Our target was a *Glutamicibacter protophormiae* protein containing an HNH endonuclease signature motif, possibly just one domain of it. The site centred on a helix bearing small hydrophobic side chains among arginines, with loops and strands alongside.

Here is the target: MLLDFGRTRRFVPEVLQRAVLARDRYCLVPGCTAAVEQLEFHHTDPFALGGETKLDKIAPGCKNHHIEFDHEVVKIVWVKGLPWVLLPRDRDPAQRLRRNYSPPGVPTSIPIPE

And here is the starting minibinder, 73 residues long: GPYIPKFSKKEKLKLLKIFMSQINSAKTKEELDQKLLSIERILEVIAPQNKKEGNPEIDKAIKEVKKAIKEKQ

A model of the two together, with the target as the first chain:
């Protein structure tokens, strides 16, 4: 259900939601244990995208952390097609990019690129 | 353990078509590199699921994605 008065919510097709879960498994924020049913799928490009939805622009977050993504309290940074989070300095003094889950061969933290 | 979604045959083919579109639209090696980990991580889920099912159409589609990546490198 479908319209937000005064603007249109962007839709993520179900197959892409499942692809994102296959990639990221959990809410991106380290330590978040939100169940799959609590996850939302966030378009990280604020521009509306027509046609094919870009998998490298969709990131998972629980409802609470989704709010932090929207307000850029927690920033999402894309590195080589994977989304990472940058937590605010008071929550992560190291200021590293972090993931809640990393597949084999991918670390759970990396320095900010460049 | 973590939730690992299960994909139907139709969904696997749709994703592999999306991967082909993303690979083909990449204009530079840097643009391709920005997409590869995401594609590879999802293939790591799809490929074992297909091994249990034994679907040759999906095997062919996976091979075509891998070939397209190699040809653009």
């Amino acid at each position: 259900m479908l319209l937000d008065f005064g603007r249109t919510r962007r839709f993520v097709p179900e197959v892409l939601q499942r692809a994102v879960l296959a990639r990221d498994r959990y809410c991106l924020v380290p330590g978040c244990t939100a169940a799959v049913e609590q996850l939302e799928f966030h378009h990280t490009d604020p521009f509306a995208l027509g046609g094919e939805t870009k998998l490298d622009k969709i990131a998972p977050g629980c409802k609470n952390h989704h709010i932090e993504f929207d307000h850029e309290v927690v920033k999402i940074v894309w590195v080589k097609g994977l989304p990472w989070v940058l937590l605010p300095r008071d929550r992560d003094p190291a200021q590293r990019l972090r993931r809640n889950y990393s597949p084999p061969g991918v670390p759970t933290s990396i320095p900010i690129p460049e | 353990g973590p939730y690992i979604p299960k994909f139907s045959k139709k969904e696997k083919l749709k994703l592999l078509k999306i991967f082909m579109s993303q690979i083909n639209s990449a204009k530079t090696k840097e643009e391709l590199d920005q997409k590869l980990l995401s594609i590879e991580r999802i293939l790591e889920v799809i490929a074992p699921q297909n091994k249990k099912e034994g679907n040759p159409e999906i095997d062919k589609a996976i091979k075509e994605v891998k070939k397209a990546i190699k040809e653009k490198q």

The binder's opening loop and first helix lay along the target's V15 to Y26, while its second helix reached R23, L55, D56 and K80 to L82. Every structure and binding effect I'll describe was computed rather than measured. Each mutant was built from, and compared with, the best design so far, which I'll call the working design.

We began with I42W, which computed as strongly negative for binding. In the binder's second helix, I42 had nestled among the target's A19, R23 and L55. With tryptophan, the binder could not be placed reliably, perhaps because the ring was too large for that space. The starting design stayed.

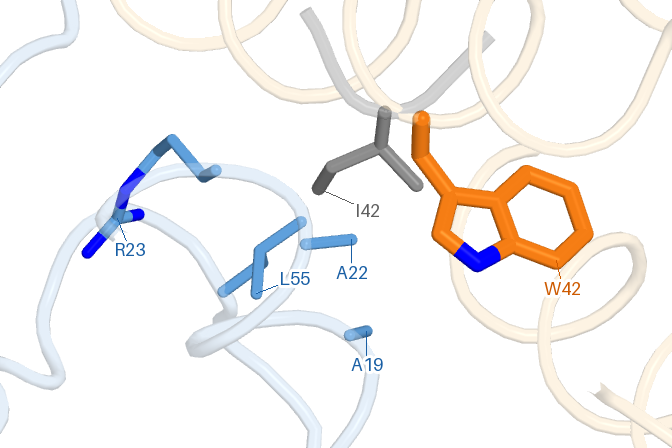
I42W is shown with target A19, A22, R23 and L55, the old side chain gray, the new one orange and the target's residues blue. Each close-up shows one of several predicted models, with close polar atoms joined by dashes; the text follows the consensus of the predictions, so the two can differ.

Next came Y3M with I42R, and predicted binding fell sharply. The binder's loop residue Y3 had rested on the target's L21 and V36, but now no dependable complex emerged. An arginine at 42 might repel the target's R23, though either mutation could have been responsible. Both were dropped.

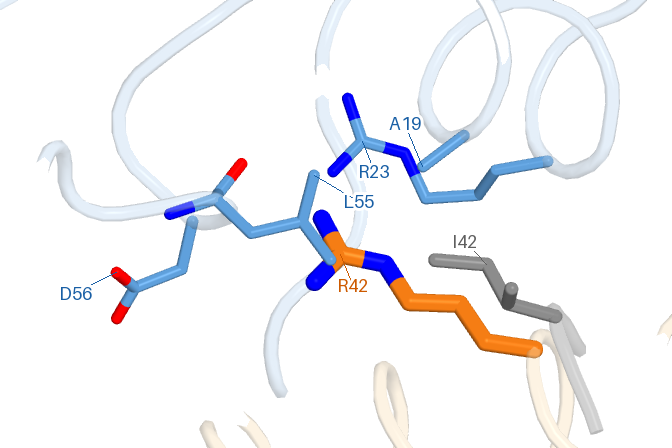
I42R is laid onto the earlier design's pose, beside target A19, R23, L55 and D56.

I'd call I42L a predicted loser for binding. Leucine kept the target's A19 and L55 but traded R23 for A22, while the binder's P5 lost target L21 and its F19 lost target L55. These side chains are isomers, so shape seemed to matter as well as size. Isoleucine remained.

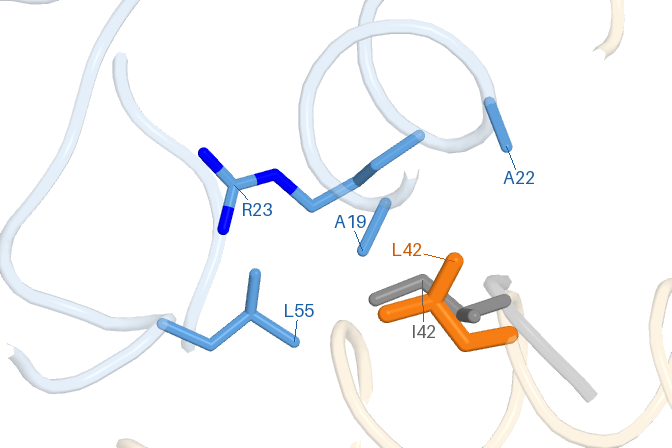
I42L appears among target A19, A22, R23 and L55.

K14W with V45L produced much looser modelled binding. The binder's K14, in the first helix, had leaned on target V15, and its V45, in the second, on target A22. Added bulk at either spot might explain why no credible arrangement was found. Neither mutation was kept.

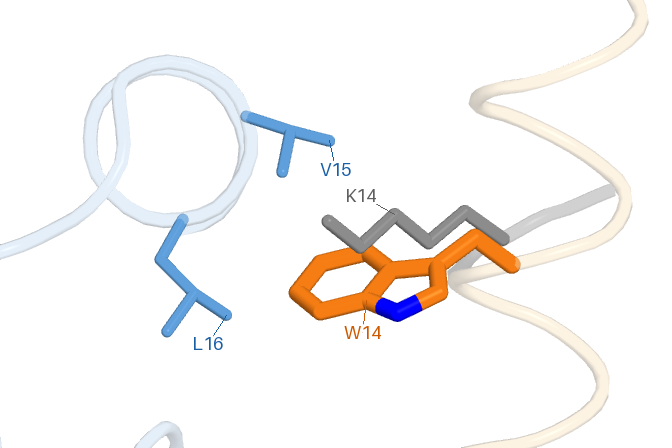
K14W is seen with target V15 and L16.

For P2D with V45L, the computed effect was heavily negative. The binder's P2 had sat against the target's R25 and Y26. Aspartate could in principle pair with that arginine, but the mutant's placement was uncertain, and it was discarded. Suspicion fell on the recurring V45L, although it was never tested alone.

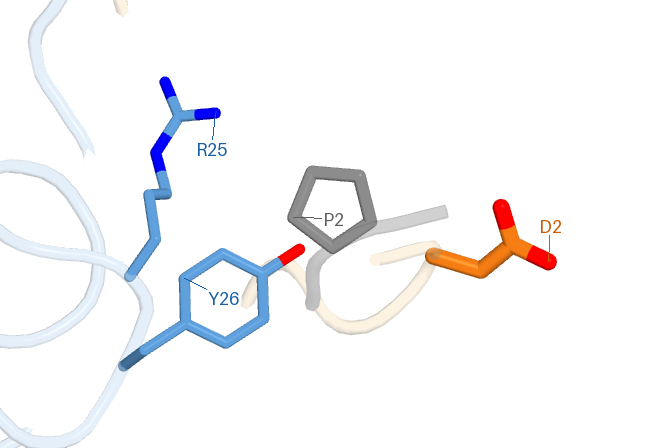
P2D is overlaid on the earlier design's pose, near target R25 and Y26.

With Q22H and S38I, expected binding dropped steeply. The binder's Q22, in the first helix, had only grazed the target's K54, L55 and D56, whereas its S38, in the second, hydrogen-bonded to target R23 and touched G81. Losing that hydroxyl may have hurt, but there was no trustworthy complex to inspect. The pair was set aside.

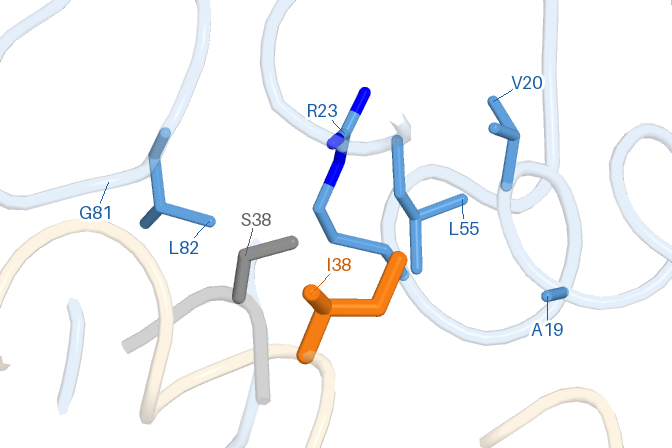
S38I is drawn with target A19, V20, R23, L55, G81 and L82.

I'd rate Y3W as neutral in the prediction. Tryptophan gave up tyrosine's contacts with the target's L21 and V36 and merely brushed R25, and the binder's P2 left target Y26. That suggested the tyrosine's packing contributed little. The working design was unchanged.

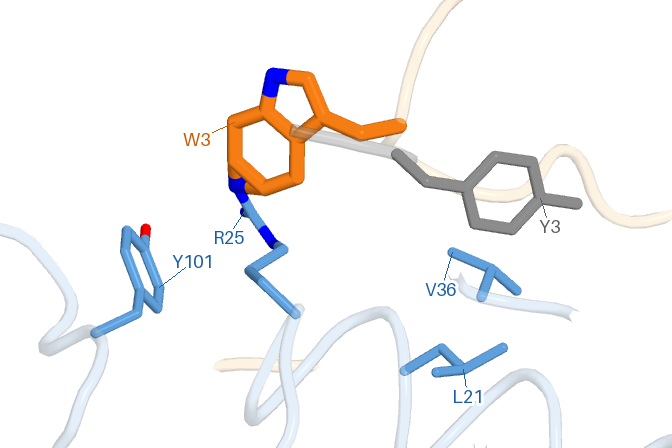
Y3W is pictured with target L21, R25, V36 and Y101.

Q22I gave about the same predicted binding as the working design. Glutamine's glancing contacts with target K54, L55 and D56 disappeared, so they were probably dispensable. Elsewhere, the binder's K6 backbone gained a hydrogen bond to target R18, while its I4 and F19 lost their packing. Glutamine stayed.

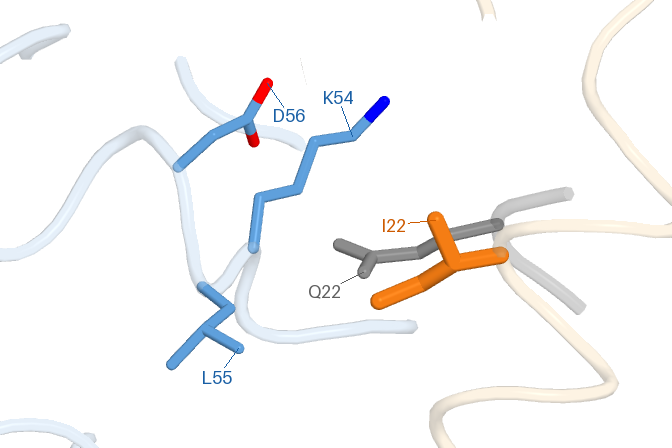
Q22I is shown alongside target K54, L55 and D56.

P5W with V45W was calculated to be very unfavorable for binding. The binder's loop residue P5 had fitted against the target's R18, L21 and A22, and its V45 met that same alanine. Tryptophans converging there could well have crowded the interface, and no convincing placement resulted. Neither went forward.

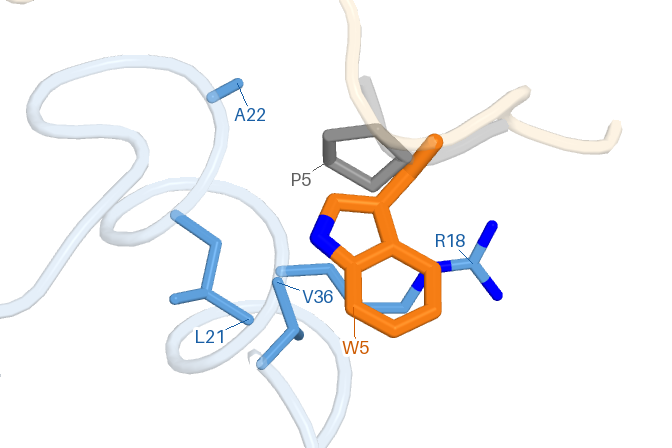
P5W appears with target R18, L21, A22 and V36.

As for P5S, predicted binding went down. Proline's packing gave way to a backbone hydrogen bond with target R18. Although other hydrogen bonds formed, the binder's Q34 lost its backbone bond to target G81, and its E11 came near the target's like-charged E14. Proline, which was retained, may have both filled the surface and steadied the loop.

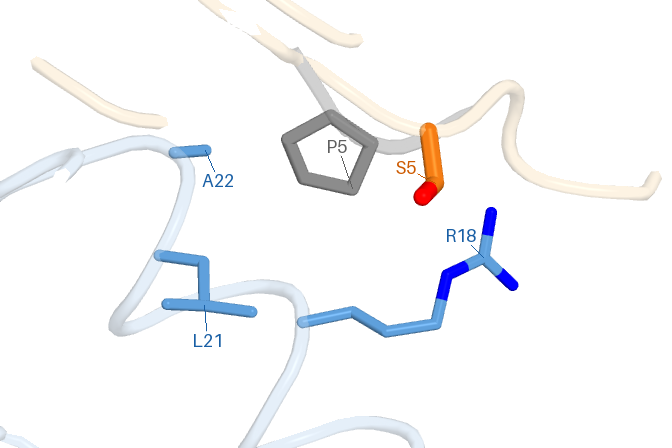
P5S is seen beside target R18, L21 and A22.

I'd count P5A with L37I as a heavy predicted loss. Alanine removed the proline ring, while isoleucine altered the branching where the binder's second helix met the target's K80 and L82. No reliable complex formed in the model, and I couldn't divide the blame. Both mutations were rejected.

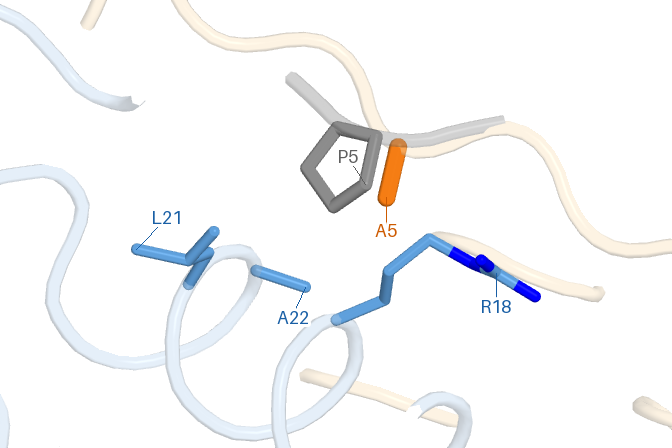
P5A is drawn next to target R18, L21 and A22.

L15F with L37M yielded roughly equivalent computed binding. In the binder's first helix, phenylalanine kept leucine's contacts with target V15 and A19. Methionine at 37 held target L82 and exchanged K80 for P103. The binder's opening loop both gained and lost contacts, which may have balanced out. The starting design still stood.

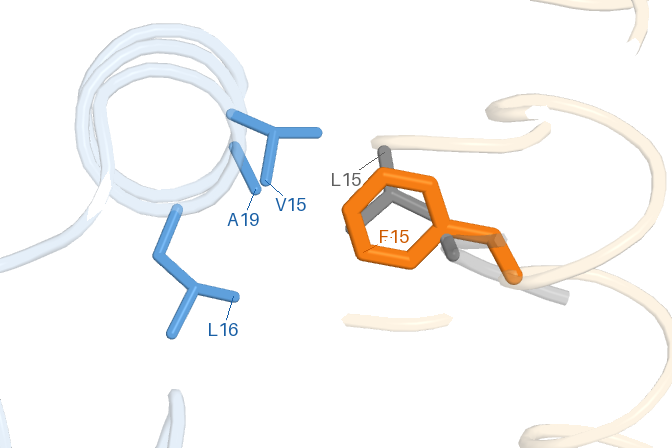
L15F is pictured with target V15, L16 and A19.

I4M with L37F came out negative for modelled binding. Methionine in the binder's loop preserved the contact with target R25, and phenylalanine left target K80 to cover L82, P103 and V106. Meanwhile the binder's I42 lost target R23. Perhaps the ring nudged the helix, though I4M could also have contributed. Neither was adopted.

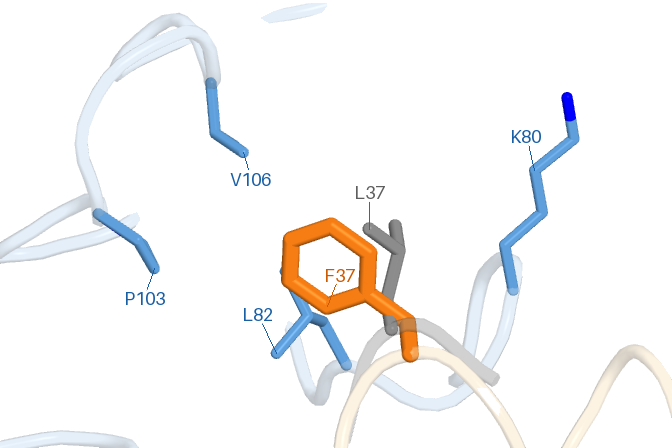
L37F appears among target K80, L82, P103 and V106.

Then came K14E with S38T, and predicted binding went up. Glutamate only skimmed target V15, where lysine had packed. Threonine gave up serine's hydrogen bond to target R23, but pressed against R23 and L55 and hydrogen-bonded to the G81 backbone. Adding a methyl while keeping a hydroxyl plausibly suited this partly polar spot, although neither mutation was tested separately. Both entered the working design.

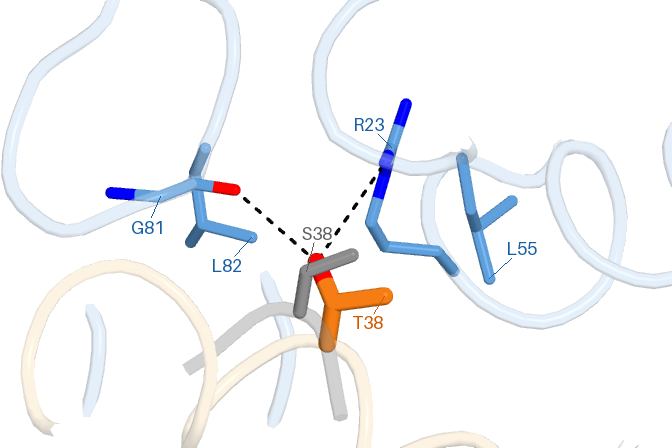
S38T is shown with target R23, L55, G81 and L82.

I'd judge G1V with E14N a large predicted setback. The binder's first residue had no lasting target contact before or after, and asparagine lost glutamate's faint touch on target V15. The binder's L15 also left target A19, but other contacts formed, so the interface didn't readily explain so large a drop. The binder kept G1 and E14.

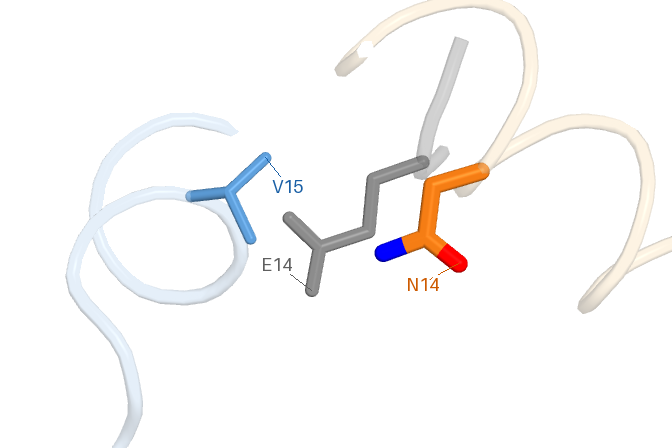
The binder's E14N is seen with target V15.

K29A with K51A produced tighter predicted binding than the working design. Both positions lay in the binder's second helix, and neither engaged the target consistently as lysine or as alanine. The contacts offered no explanation, though alanine's preference for helices or the reduced positive charge might have helped. Both were carried forward.

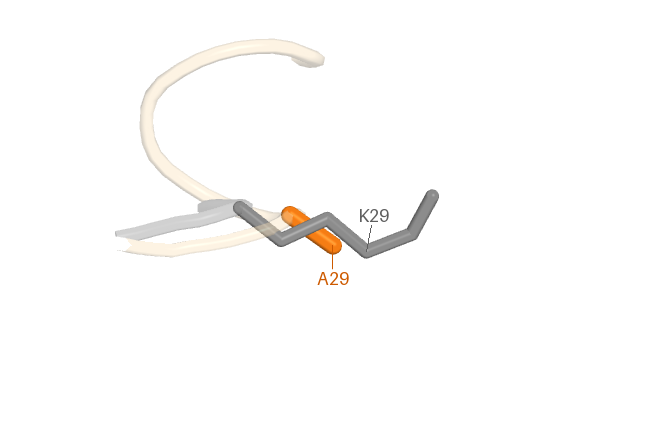
K29A is shown with no target residue near enough to draw.

L37G computed as positive for binding. By then, the binder's L37 lay against target L82 and V106, and glycine replaced that packing with a hydrogen bond between its own backbone and that of target K80. The binder's T38 gained a hydrogen bond to target R23, its K6 backbone bonded to target R18, and its F7 reached target V15, although its R41 lost a bond to the target's A22 backbone. Removing the side chain may have let the backbones approach more closely. The glycine was kept.

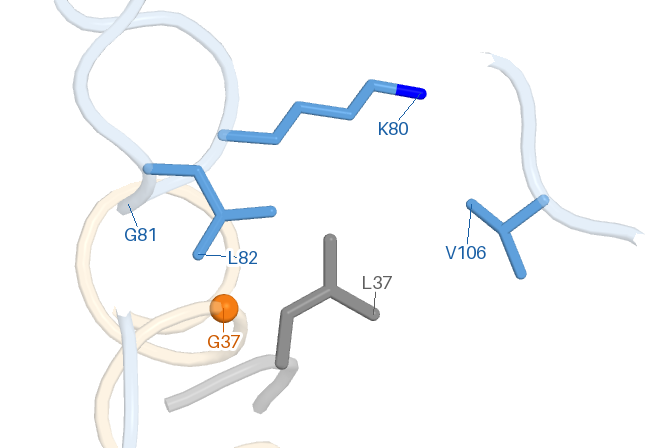
L37G is drawn with target K80, G81, L82 and V106.

That mutant was the best overall, carrying K14E, K29A, L37G, S38T and K51A. Its interface was modelled with confidence, and its predicted binding was far better than at the start.

Here is its sequence: GPYIPKFSKKEKLELLKIFMSQINSAKTAEELDQKLGTIERILEVIAPQNAKEGNPEIDKAIKEVKKAIKEKQ

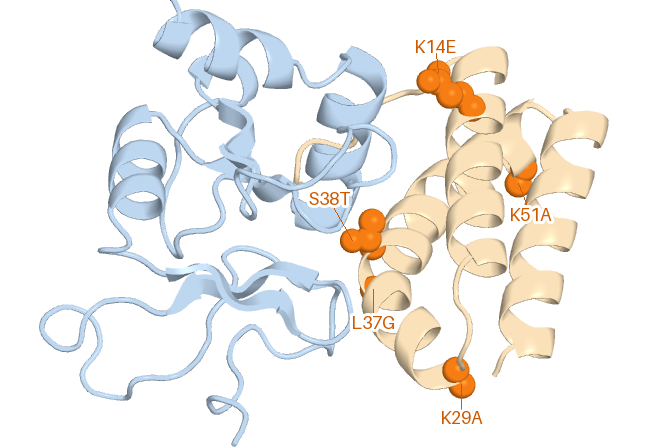
The whole final complex has the target in pale blue, the binder in pale orange and the side chains that differ from the start as orange spheres.

So what did this target want from a binder? Along the target's helix, the predictions favored hydrophobic cover from the binder's P5, F7, L15, I42 and V45, with proline preferred over serine at 5 and isoleucine over leucine or tryptophan at 42. Salt bridges joined binder E11 to target R18 and binder K35 to target D56. Near the target's K80 and G81, they favored backbone hydrogen bonding, with glycine at binder position 37 and, as part of a paired change, threonine at 38.

They argued against tryptophan at binder position 42 and, less certainly because the mutations came in pairs, against arginine there, larger residues at 45, isoleucine at 38 and phenylalanine at 37. On the whole, the predictions favored compact, closely fitting side chains over added bulk.